# Designing a minibinder for a YolD-like protein

An exposed hydrophobic patch surrounded by charges asks a binder to do two kinds of chemistry in a small space. This site on a YolD-like family protein from Priestia displays a valine, a phenylalanine and a leucine, with acidic side chains and several lysines nearby. A binder has to cover the greasy surface while accommodating polar neighbors that are costly to pull out of water.

The target sequence is: MNKQPEASQPLLTEEQMEQINFTLIEALHTNKQVYLTYYKNGHRITETGFIQFVDSLGNLFVFIDEVFELKNKMRLSELIDVRFV

The starting design, a helical minibinder of 77 residues, is: SSNKLTKETLADRLDAYEKYKGLLKDSTVGERFAALAEAVLASGDDEISEEEQEELDDLFYAFKEEVREVQEARRAQ

Co-folded model of the target and the binder:
């Protein structure tokens, strides 16, 4: 189903952000598939794929999408949720 | 997009478009992505503007969703 526009990005709590970081690191080390939800151009987008690299201090991670298997450099600050498939 | 779109990344996306476009009978978003991407890659500018990146990201994501839907439909058969 297509994405639904949202008027604004919801604020994440510090606990939610910490949990996302822990899940990204686990996904990186286990190479297990994740659902990744992030904000882009006013839209909430969910994609499936793998985490290849995480740099929390640099506000950066690399996501490999399942459709094209392309590297996507993304900012942690735009990430809403990550969970295992 | 969360990071600045480089011409290297854009070229990789255009290659993915060329590889996967055959799964779709026609794709208006895909053709628009390719036309804009080709124009941007051919320009002499070292950087992609914020406006160009937003449009390229939107078109590429929409095309990716079209491909994903076809792949899901084929797997369900």
């Amino acid at each position: 189903m297509n994405k639904q526009p949202e008027a604004s990005q919801p604020l994440l709590t510090e606990e939610q952000m910490e949990q996302i970081n822990f899940t990204l690191i686990e996904a990186l080390h286990t190479n297990k598939q994740v659902y990744l939800t992030y904000y882009k151009n006013g839209h909430r987008i969910t994609e499936t794929g793998f985490i290849q690299f995480v740099d929390s201090l640099g506000n950066l991670f690399v996501f490999i999408d399942e459709v094209f298997e392309l590297k996507n450099k993304m900012r942690l600050s735009e990430l809403i949720d990550v969970r295992f498939v | 997009s969360s990071n600045k779109l480089t011409k290297e990344t854009l070229a990789d996306r255009l290659d993915a478009y060329e590889k996967y476009k055959g799964l779709l009978k026609d794709s208006t978003v895909g053709e628009r992505f390719a036309a804009l991407a080709e124009a941007v890659l051919a320009s002499g500018d070292d950087e992609i503007s914020e406006e160009e990146q937003e449009e390229l990201d939107d078109l590429f994501y929409a095309f990716k969703e079209e491909v994903r839907e076809v792949q899901e439909a084929r797997r369900a058969q």

Nothing here is measured in an experiment: all structures and effects on binding are computed predictions.

At the start, binder residues Ala16 and Tyr20 in helix 1 and Phe60, Phe63, Lys64 and Val67 in helix 3 gather around target Phe68. An earlier stretch of helix 3 meets target Lys40 and Asn41, and the binder's N-terminal loop lies against target Lys73. Each round mutates the parent, meaning the best design so far, and is judged against it.

## Round 1: Thr9 to Glu and Asp57 to Glu

With Thr9 to Glu in helix 1 and Asp57 to Glu in helix 3, predicted binding is stronger. Thr9 has no stable partner, whereas Glu9 forms a salt bridge with target Lys73. Asp57 only rests against target Lys40; Glu57, one methylene longer, adds a salt bridge to it and a hydrogen bond to target Asn41. Binder Asp58 also pairs with target Lys3, and the backbone of binder Ser1 bonds to target Arg75.

Acids that reach the lysines plausibly explain the gain, though neither mutation can be credited alone. Both are carried forward.

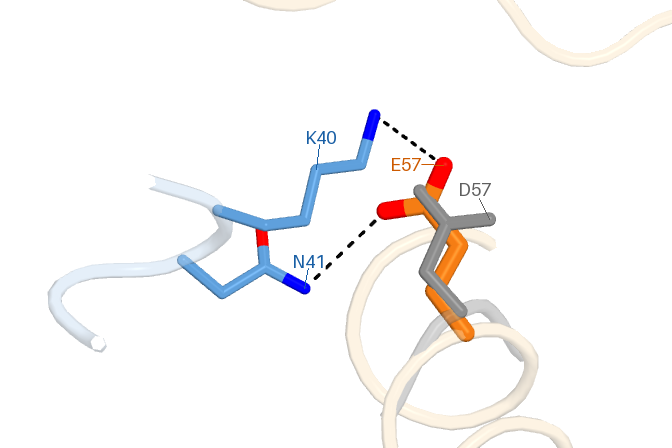
Asp57 to Glu, with the old side chain in gray, the new one in orange, and target Lys40 and Asn41 in blue. Throughout, dashed lines are the polar contacts of just the one model drawn; a bond that most other predictions lack is treated as absent in the text.

## Round 2: Lys64 to Gly and Arg68 to His

Lys64 to Gly and Arg68 to His, both in helix 3, together reduce predicted binding. Lys64 forms salt bridges with target Glu47 and Asp65 and lies against target Val67 and Phe68. Glycine loses the bridges and only grazes the hydrophobic pair. His68 keeps arginine's contact with target Val67, and a new bridge appears between binder Arg75 and target Glu66. The missing lysine is the likelier cause, particularly as glycine tends to loosen helices, but it is not tested alone.

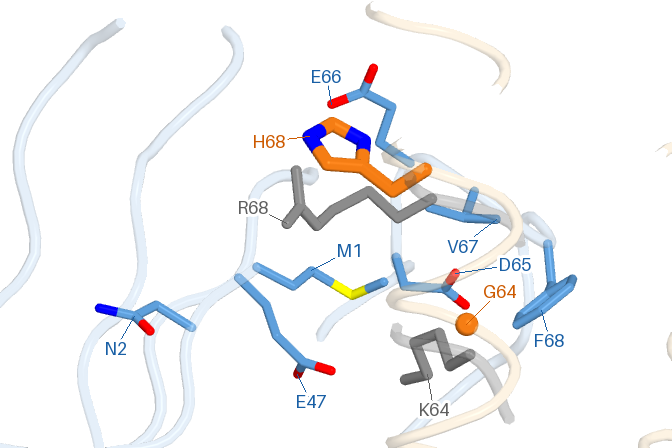
Lys64 to Gly and Arg68 to His, near target Glu47, Asp65, Glu66, Val67 and Phe68.

## Round 3: Arg13 to Phe

Arg13 to Phe, in helix 1, leaves predicted binding essentially unchanged. The arginine just brushes target Leu70, Lys71 and Asn72, while the phenyl ring settles against Leu70. That hydrophobic pairing looks sensible but brings no net benefit, so the parent keeps Arg13.

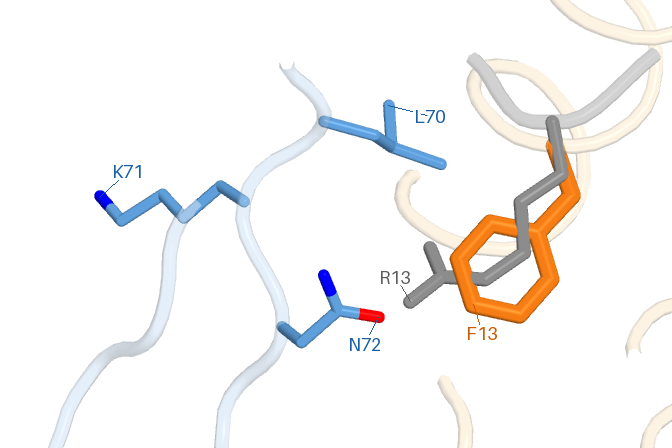
Arg13 to Phe, beside target Leu70, Lys71 and Asn72.

## Round 4: Glu54 to Val

The helix 3 mutation Glu54 to Val is computed to be favorable. Both side chains sit against target Asn41 and no new interaction appears, so the contacts do not explain the gain. One possibility is that a small neutral residue costs less to shield from water, or eases repulsion with binder Glu57 and Asp58. Val54 joins the parent.

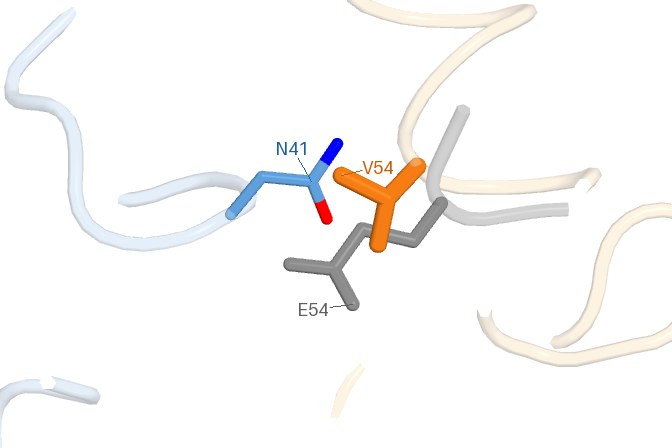
Glu54 to Val, next to target Asn41.

## Round 5: Val54 to Asn and Lys64 to Met

When helix 3 takes both Val54 to Asn and Lys64 to Met, computed binding goes down sharply. Asn54 hardly reaches target Asn41, and binder Glu57 loses its hydrogen bond to that residue. Met64 still covers target Val67 and Phe68, but it lies against target Asp65 with no charge to offer, and the salt bridges to Asp65 and Glu47 vanish. Either mutation could be responsible, and neither is kept.

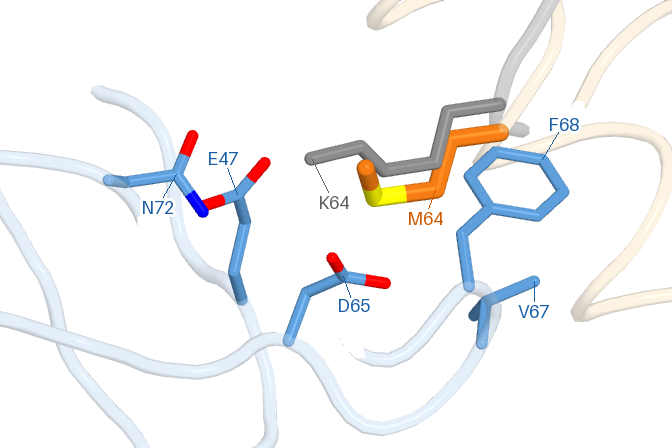
Lys64 to Met, among target Glu47, Asp65, Val67 and Phe68.

## Round 6: Tyr20 to Met

Tyr20 to Met, in helix 1, comes out behind in the prediction. Methionine touches target Phe68 as tyrosine does, and binder Arg13 even gains hydrogen bonds to target Asn72 and the backbone of target Lys71. The contacts offer no clear reason for the loss, although a flexible chain may be more costly to hold in place than a ring.

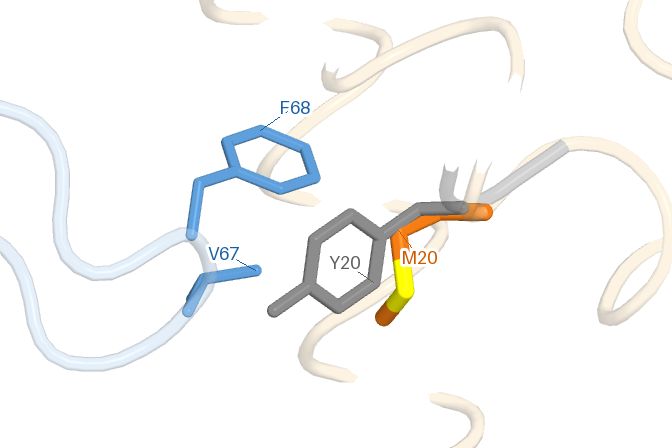
Tyr20 to Met, with target Val67 and Phe68.

## Round 7: Arg13 to Ala

Arg13 to Ala, also in helix 1, makes predicted binding weaker. Alanine retains only a glancing contact with target Leu70, and the backbone of binder Ser1 loses its hydrogen bond to target Arg75. Since phenylalanine is tolerated at position 13, side-chain bulk may matter more there than positive charge. Arg13 stays.

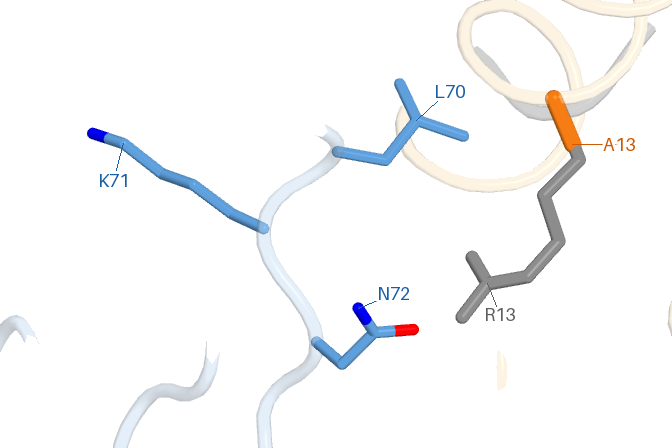
Arg13 to Ala, beside target Leu70, Lys71 and Asn72.

## Round 8: Val67 to Met

Mutating the binder's Val67 to Met, in helix 3, is computed to be strongly unfavorable. Either side chain contacts target Val67 and Phe68, but the binder's distant N-terminal loop rearranges. It gives up hydrogen bonds to target Arg75 and the Lys73 backbone and gains others, including one from binder Asn3 to target Glu78. The longer methionine may fit poorly at the hydrophobic patch and shift how the binder sits. The parent retains valine.

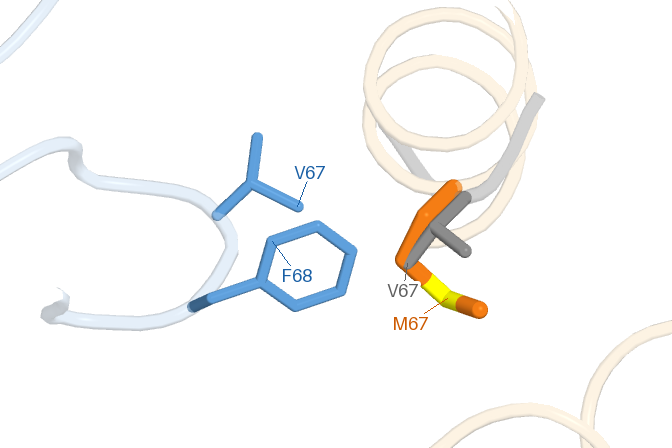
Binder Val67 to Met, facing the target's Val67 and Phe68.

## Round 9: Tyr20 to Phe

After Tyr20 to Phe in helix 1, predicted binding is about the same. Both rings lean on target Phe68. Tyr20 hydrogen-bonds to the backbone of target Val67 in the starting design but not in this parent, which may be why its hydroxyl is dispensable. The mutation is not adopted.

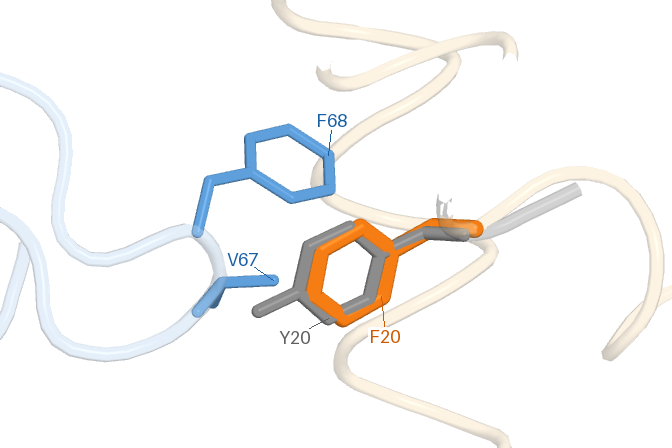
Tyr20 to Phe, with target Val67 and Phe68.

## Round 10: Ser2 to Thr and Lys64 to Leu

Combining Ser2 to Thr in the N-terminal loop with Lys64 to Leu in helix 3 gives far weaker predicted binding. The variant cannot be placed reliably on the target, so its contacts are unknown. In the parent, Ser2 hydrogen-bonds to target Glu78, and Lys64 pairs with target Glu47 and Asp65. Leucine cannot form salt bridges, which fits the earlier losses involving position 64, but Thr2 may contribute too.

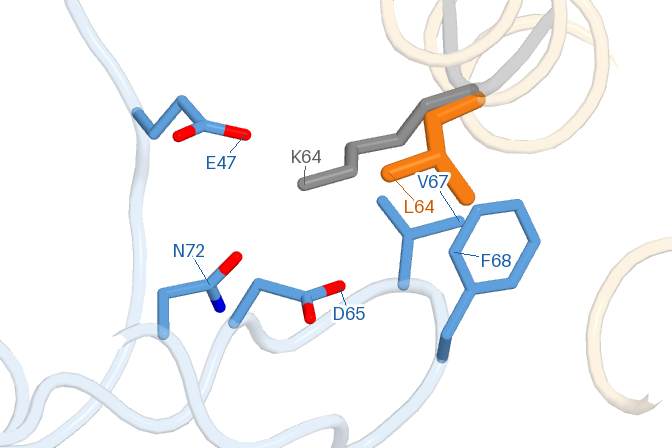
Lys64 to Leu, overlaid on the parent's pose near target Glu47, Asp65, Val67 and Phe68.

## Round 11: Tyr20 to Met and Val54 to His

Tyr20 to Met in helix 1 and Val54 to His in helix 3 together come out far behind in the prediction. Met20 still meets target Phe68 and His54 still meets target Asn41, so the contacts reveal little. Met20 alone causes a smaller loss against this same parent, suggesting that histidine adds a penalty, perhaps through its greater size or polarity. Both mutations are dropped.

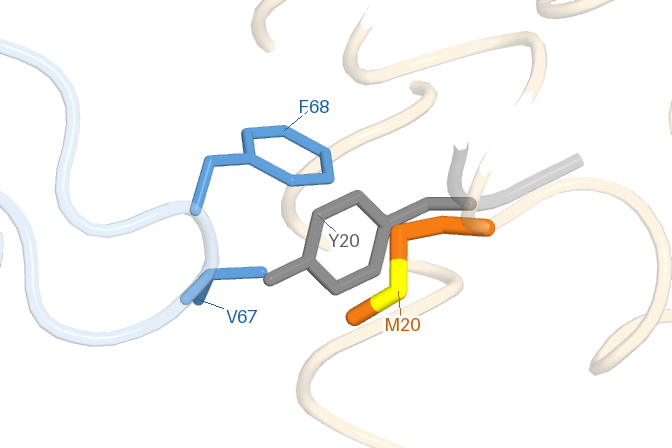
Tyr20 to Met, shown against target Val67 and Phe68.

## Round 12: Asn3 to Val

With Asn3 to Val in the N-terminal loop, predicted binding is improved. Asparagine touches target Lys73 and hydrogen-bonds to its backbone. Valine gives up that bond but lies along target Lys73, Met74 and Arg75, while binder Lys64 regains close packing with target Asp65. Broader nonpolar contact probably outweighs a hydrogen bond that water could also supply. This variant becomes the parent.

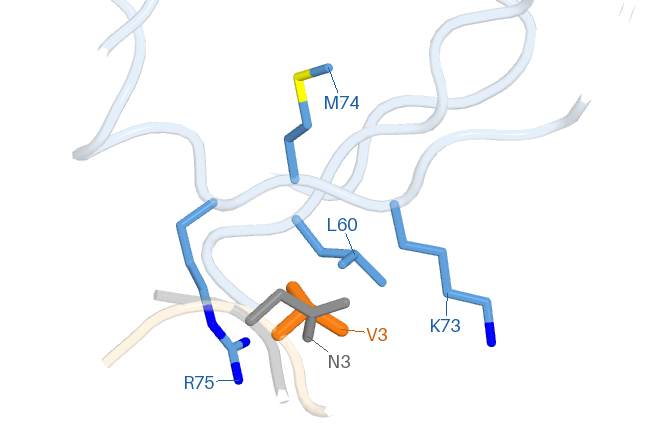
Asn3 to Val, alongside target Leu60, Lys73, Met74 and Arg75.

## Round 13: Ala16 to Thr

Ala16 to Thr, in helix 1, is computed to be roughly neutral. Both residues contact target Phe68, and the added hydroxyl finds no partner on the target. There seems to be room for a slightly larger side chain but no reward for it, so Ala16 remains.

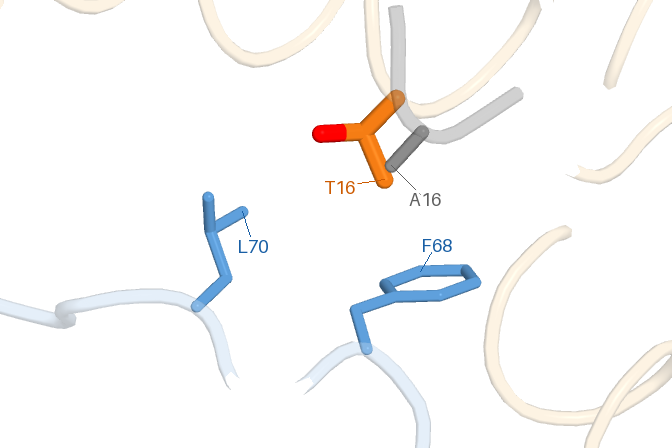
Ala16 to Thr, near target Phe68 and Leu70.

## Round 14: Tyr20 to Thr

Changing Tyr20 to Thr in helix 1 leaves computed binding about level, and tyrosine stays. Threonine maintains the contact with target Phe68 despite being much smaller. An aromatic ring is apparently not required, so methionine's earlier penalty more likely reflects its shape or flexibility.

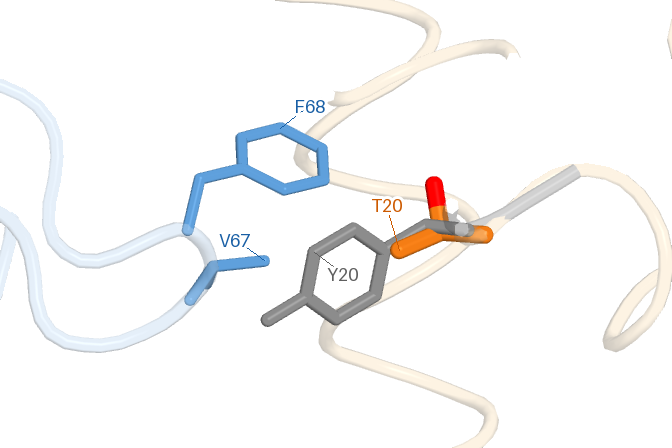
Tyr20 to Thr, with target Val67 and Phe68.

## Round 15: Ser1 to Asn

Ser1 to Asn, at the binder's N-terminus, has no clear effect on predicted binding. The hydrogen bond to target Arg75 persists, as one would expect for a bond made by the binder's backbone and not its side chain. The parent keeps serine.

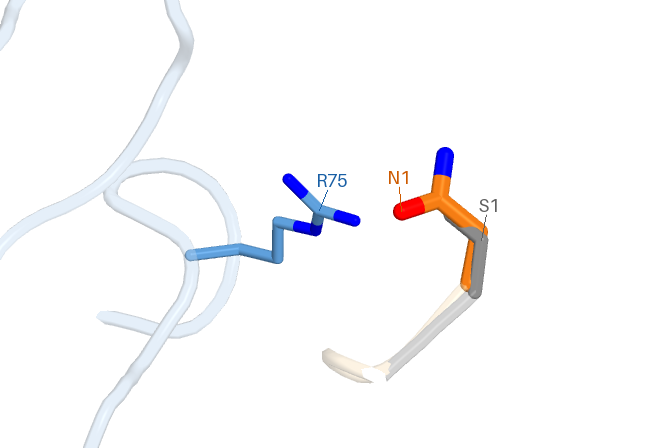
Ser1 to Asn, next to target Arg75.

## Round 16: Tyr20 to Phe

Tyr20 to Phe returns, now in the parent carrying Val3, and predicted binding is again unchanged. The ring rests on target Phe68 with or without its hydroxyl, supporting the inference that this group contributes little. Tyr20 is retained.

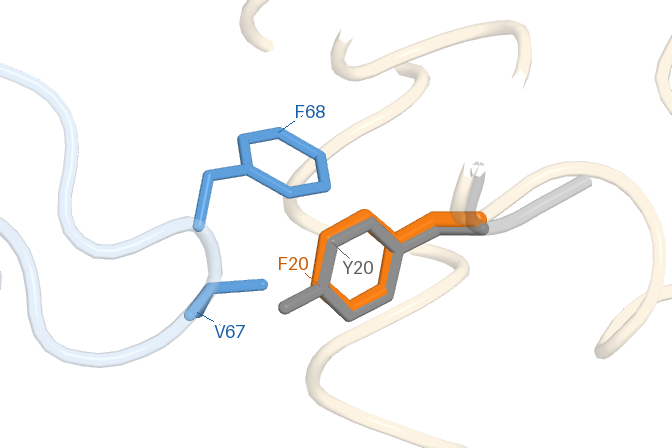
Tyr20 to Phe, shown against target Val67 and Phe68.

## Round 17: Tyr61 to Val

Tyr61 to Val, in helix 3, comes out about even in the prediction. Tyrosine spans target Ile45 and Glu47. Valine reaches only Ile45, while binder Lys64 gains packing against Glu47. A smaller hydrophobic residue appears sufficient here, though it offers no advantage over the parent.

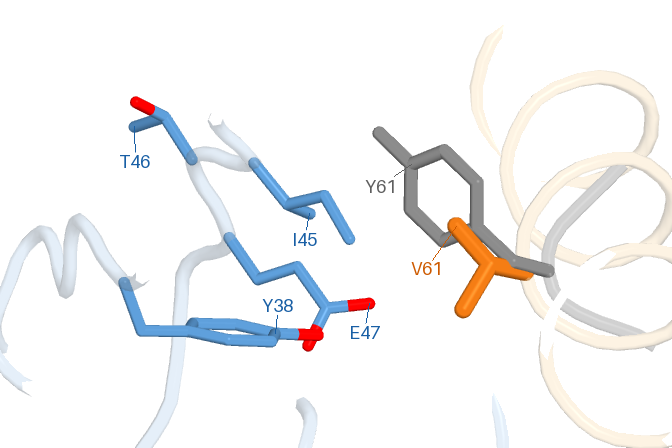
Tyr61 to Val, facing target Tyr38, Ile45, Thr46 and Glu47.

## Round 18: Tyr61 to Phe

With Tyr61 to Phe at the same position, predicted binding is effectively unchanged. Phenylalanine keeps the contacts with target Ile45 and Glu47 and also touches target Asn2 and Lys3. Those additions bring no evident gain, perhaps because the target's N-terminus is mobile, and Tyr61 stays.

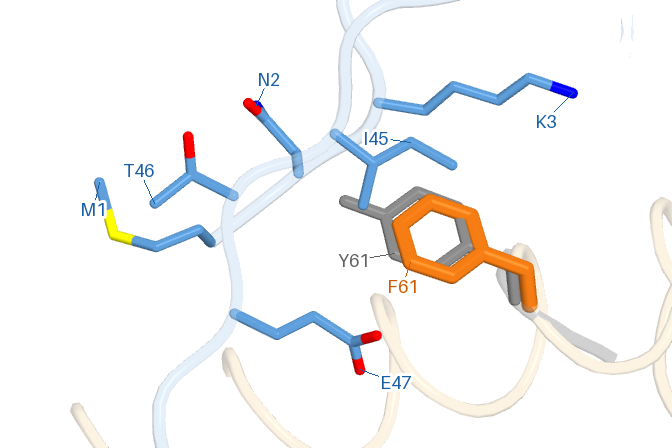
Tyr61 to Phe, among target Asn2, Lys3, Ile45 and Glu47.

## The best design

The best design overall is the parent established in round 12: SSVKLTKEELADRLDAYEKYKGLLKDSTVGERFAALAEAVLASGDDEISEEEQVELEDLFYAFKEEVREVQEARRAQ

It carries Asn3 to Val, Thr9 to Glu, Glu54 to Val and Asp57 to Glu. Its predicted binding is far stronger than that of the starting design, and its interface is modelled with confidence.

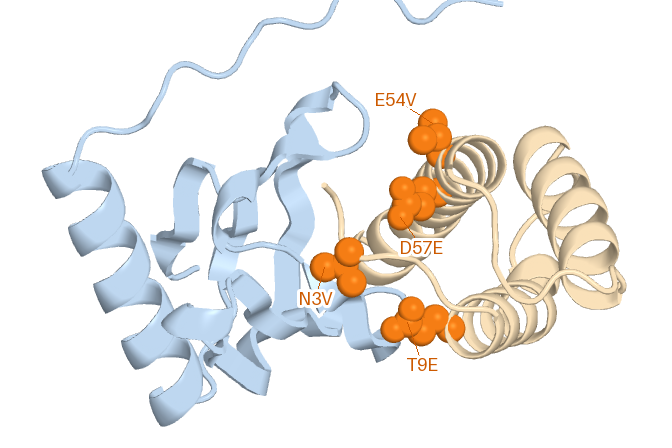
The final complex, with the target in pale blue, the binder in pale orange, and side chains that differ from the start as orange spheres.

## What this target wants from a binder

The predictions favor a close-fitting hydrophobic cradle for target Val67, Phe68 and Leu70, built from binder Ala16, Tyr20, Phe60, Phe63 and Val67. Binder Lys64 appears to link the site's two chemistries, lying on the patch while pairing with target Glu47 and Asp65. Every variant lacking it has weaker predicted binding, although each also carries another mutation.

The computed gains come from around this core. Valine is favored at binder position 3, along target Lys73 to Arg75, and at position 54, against target Asn41. Glutamates at binder positions 9 and 57, tested only together, pair with target Lys73 and Lys40.

Other binder positions are more forgiving: 16 accepts threonine, 20 accepts phenylalanine or threonine, 61 accepts valine or phenylalanine, and 13 takes a large side chain, either arginine or phenylalanine. The predictions argue against methionine at binder position 20 and especially at 67, against alanine at 13, and, less directly, against histidine or asparagine at 54 and an uncharged residue at 64.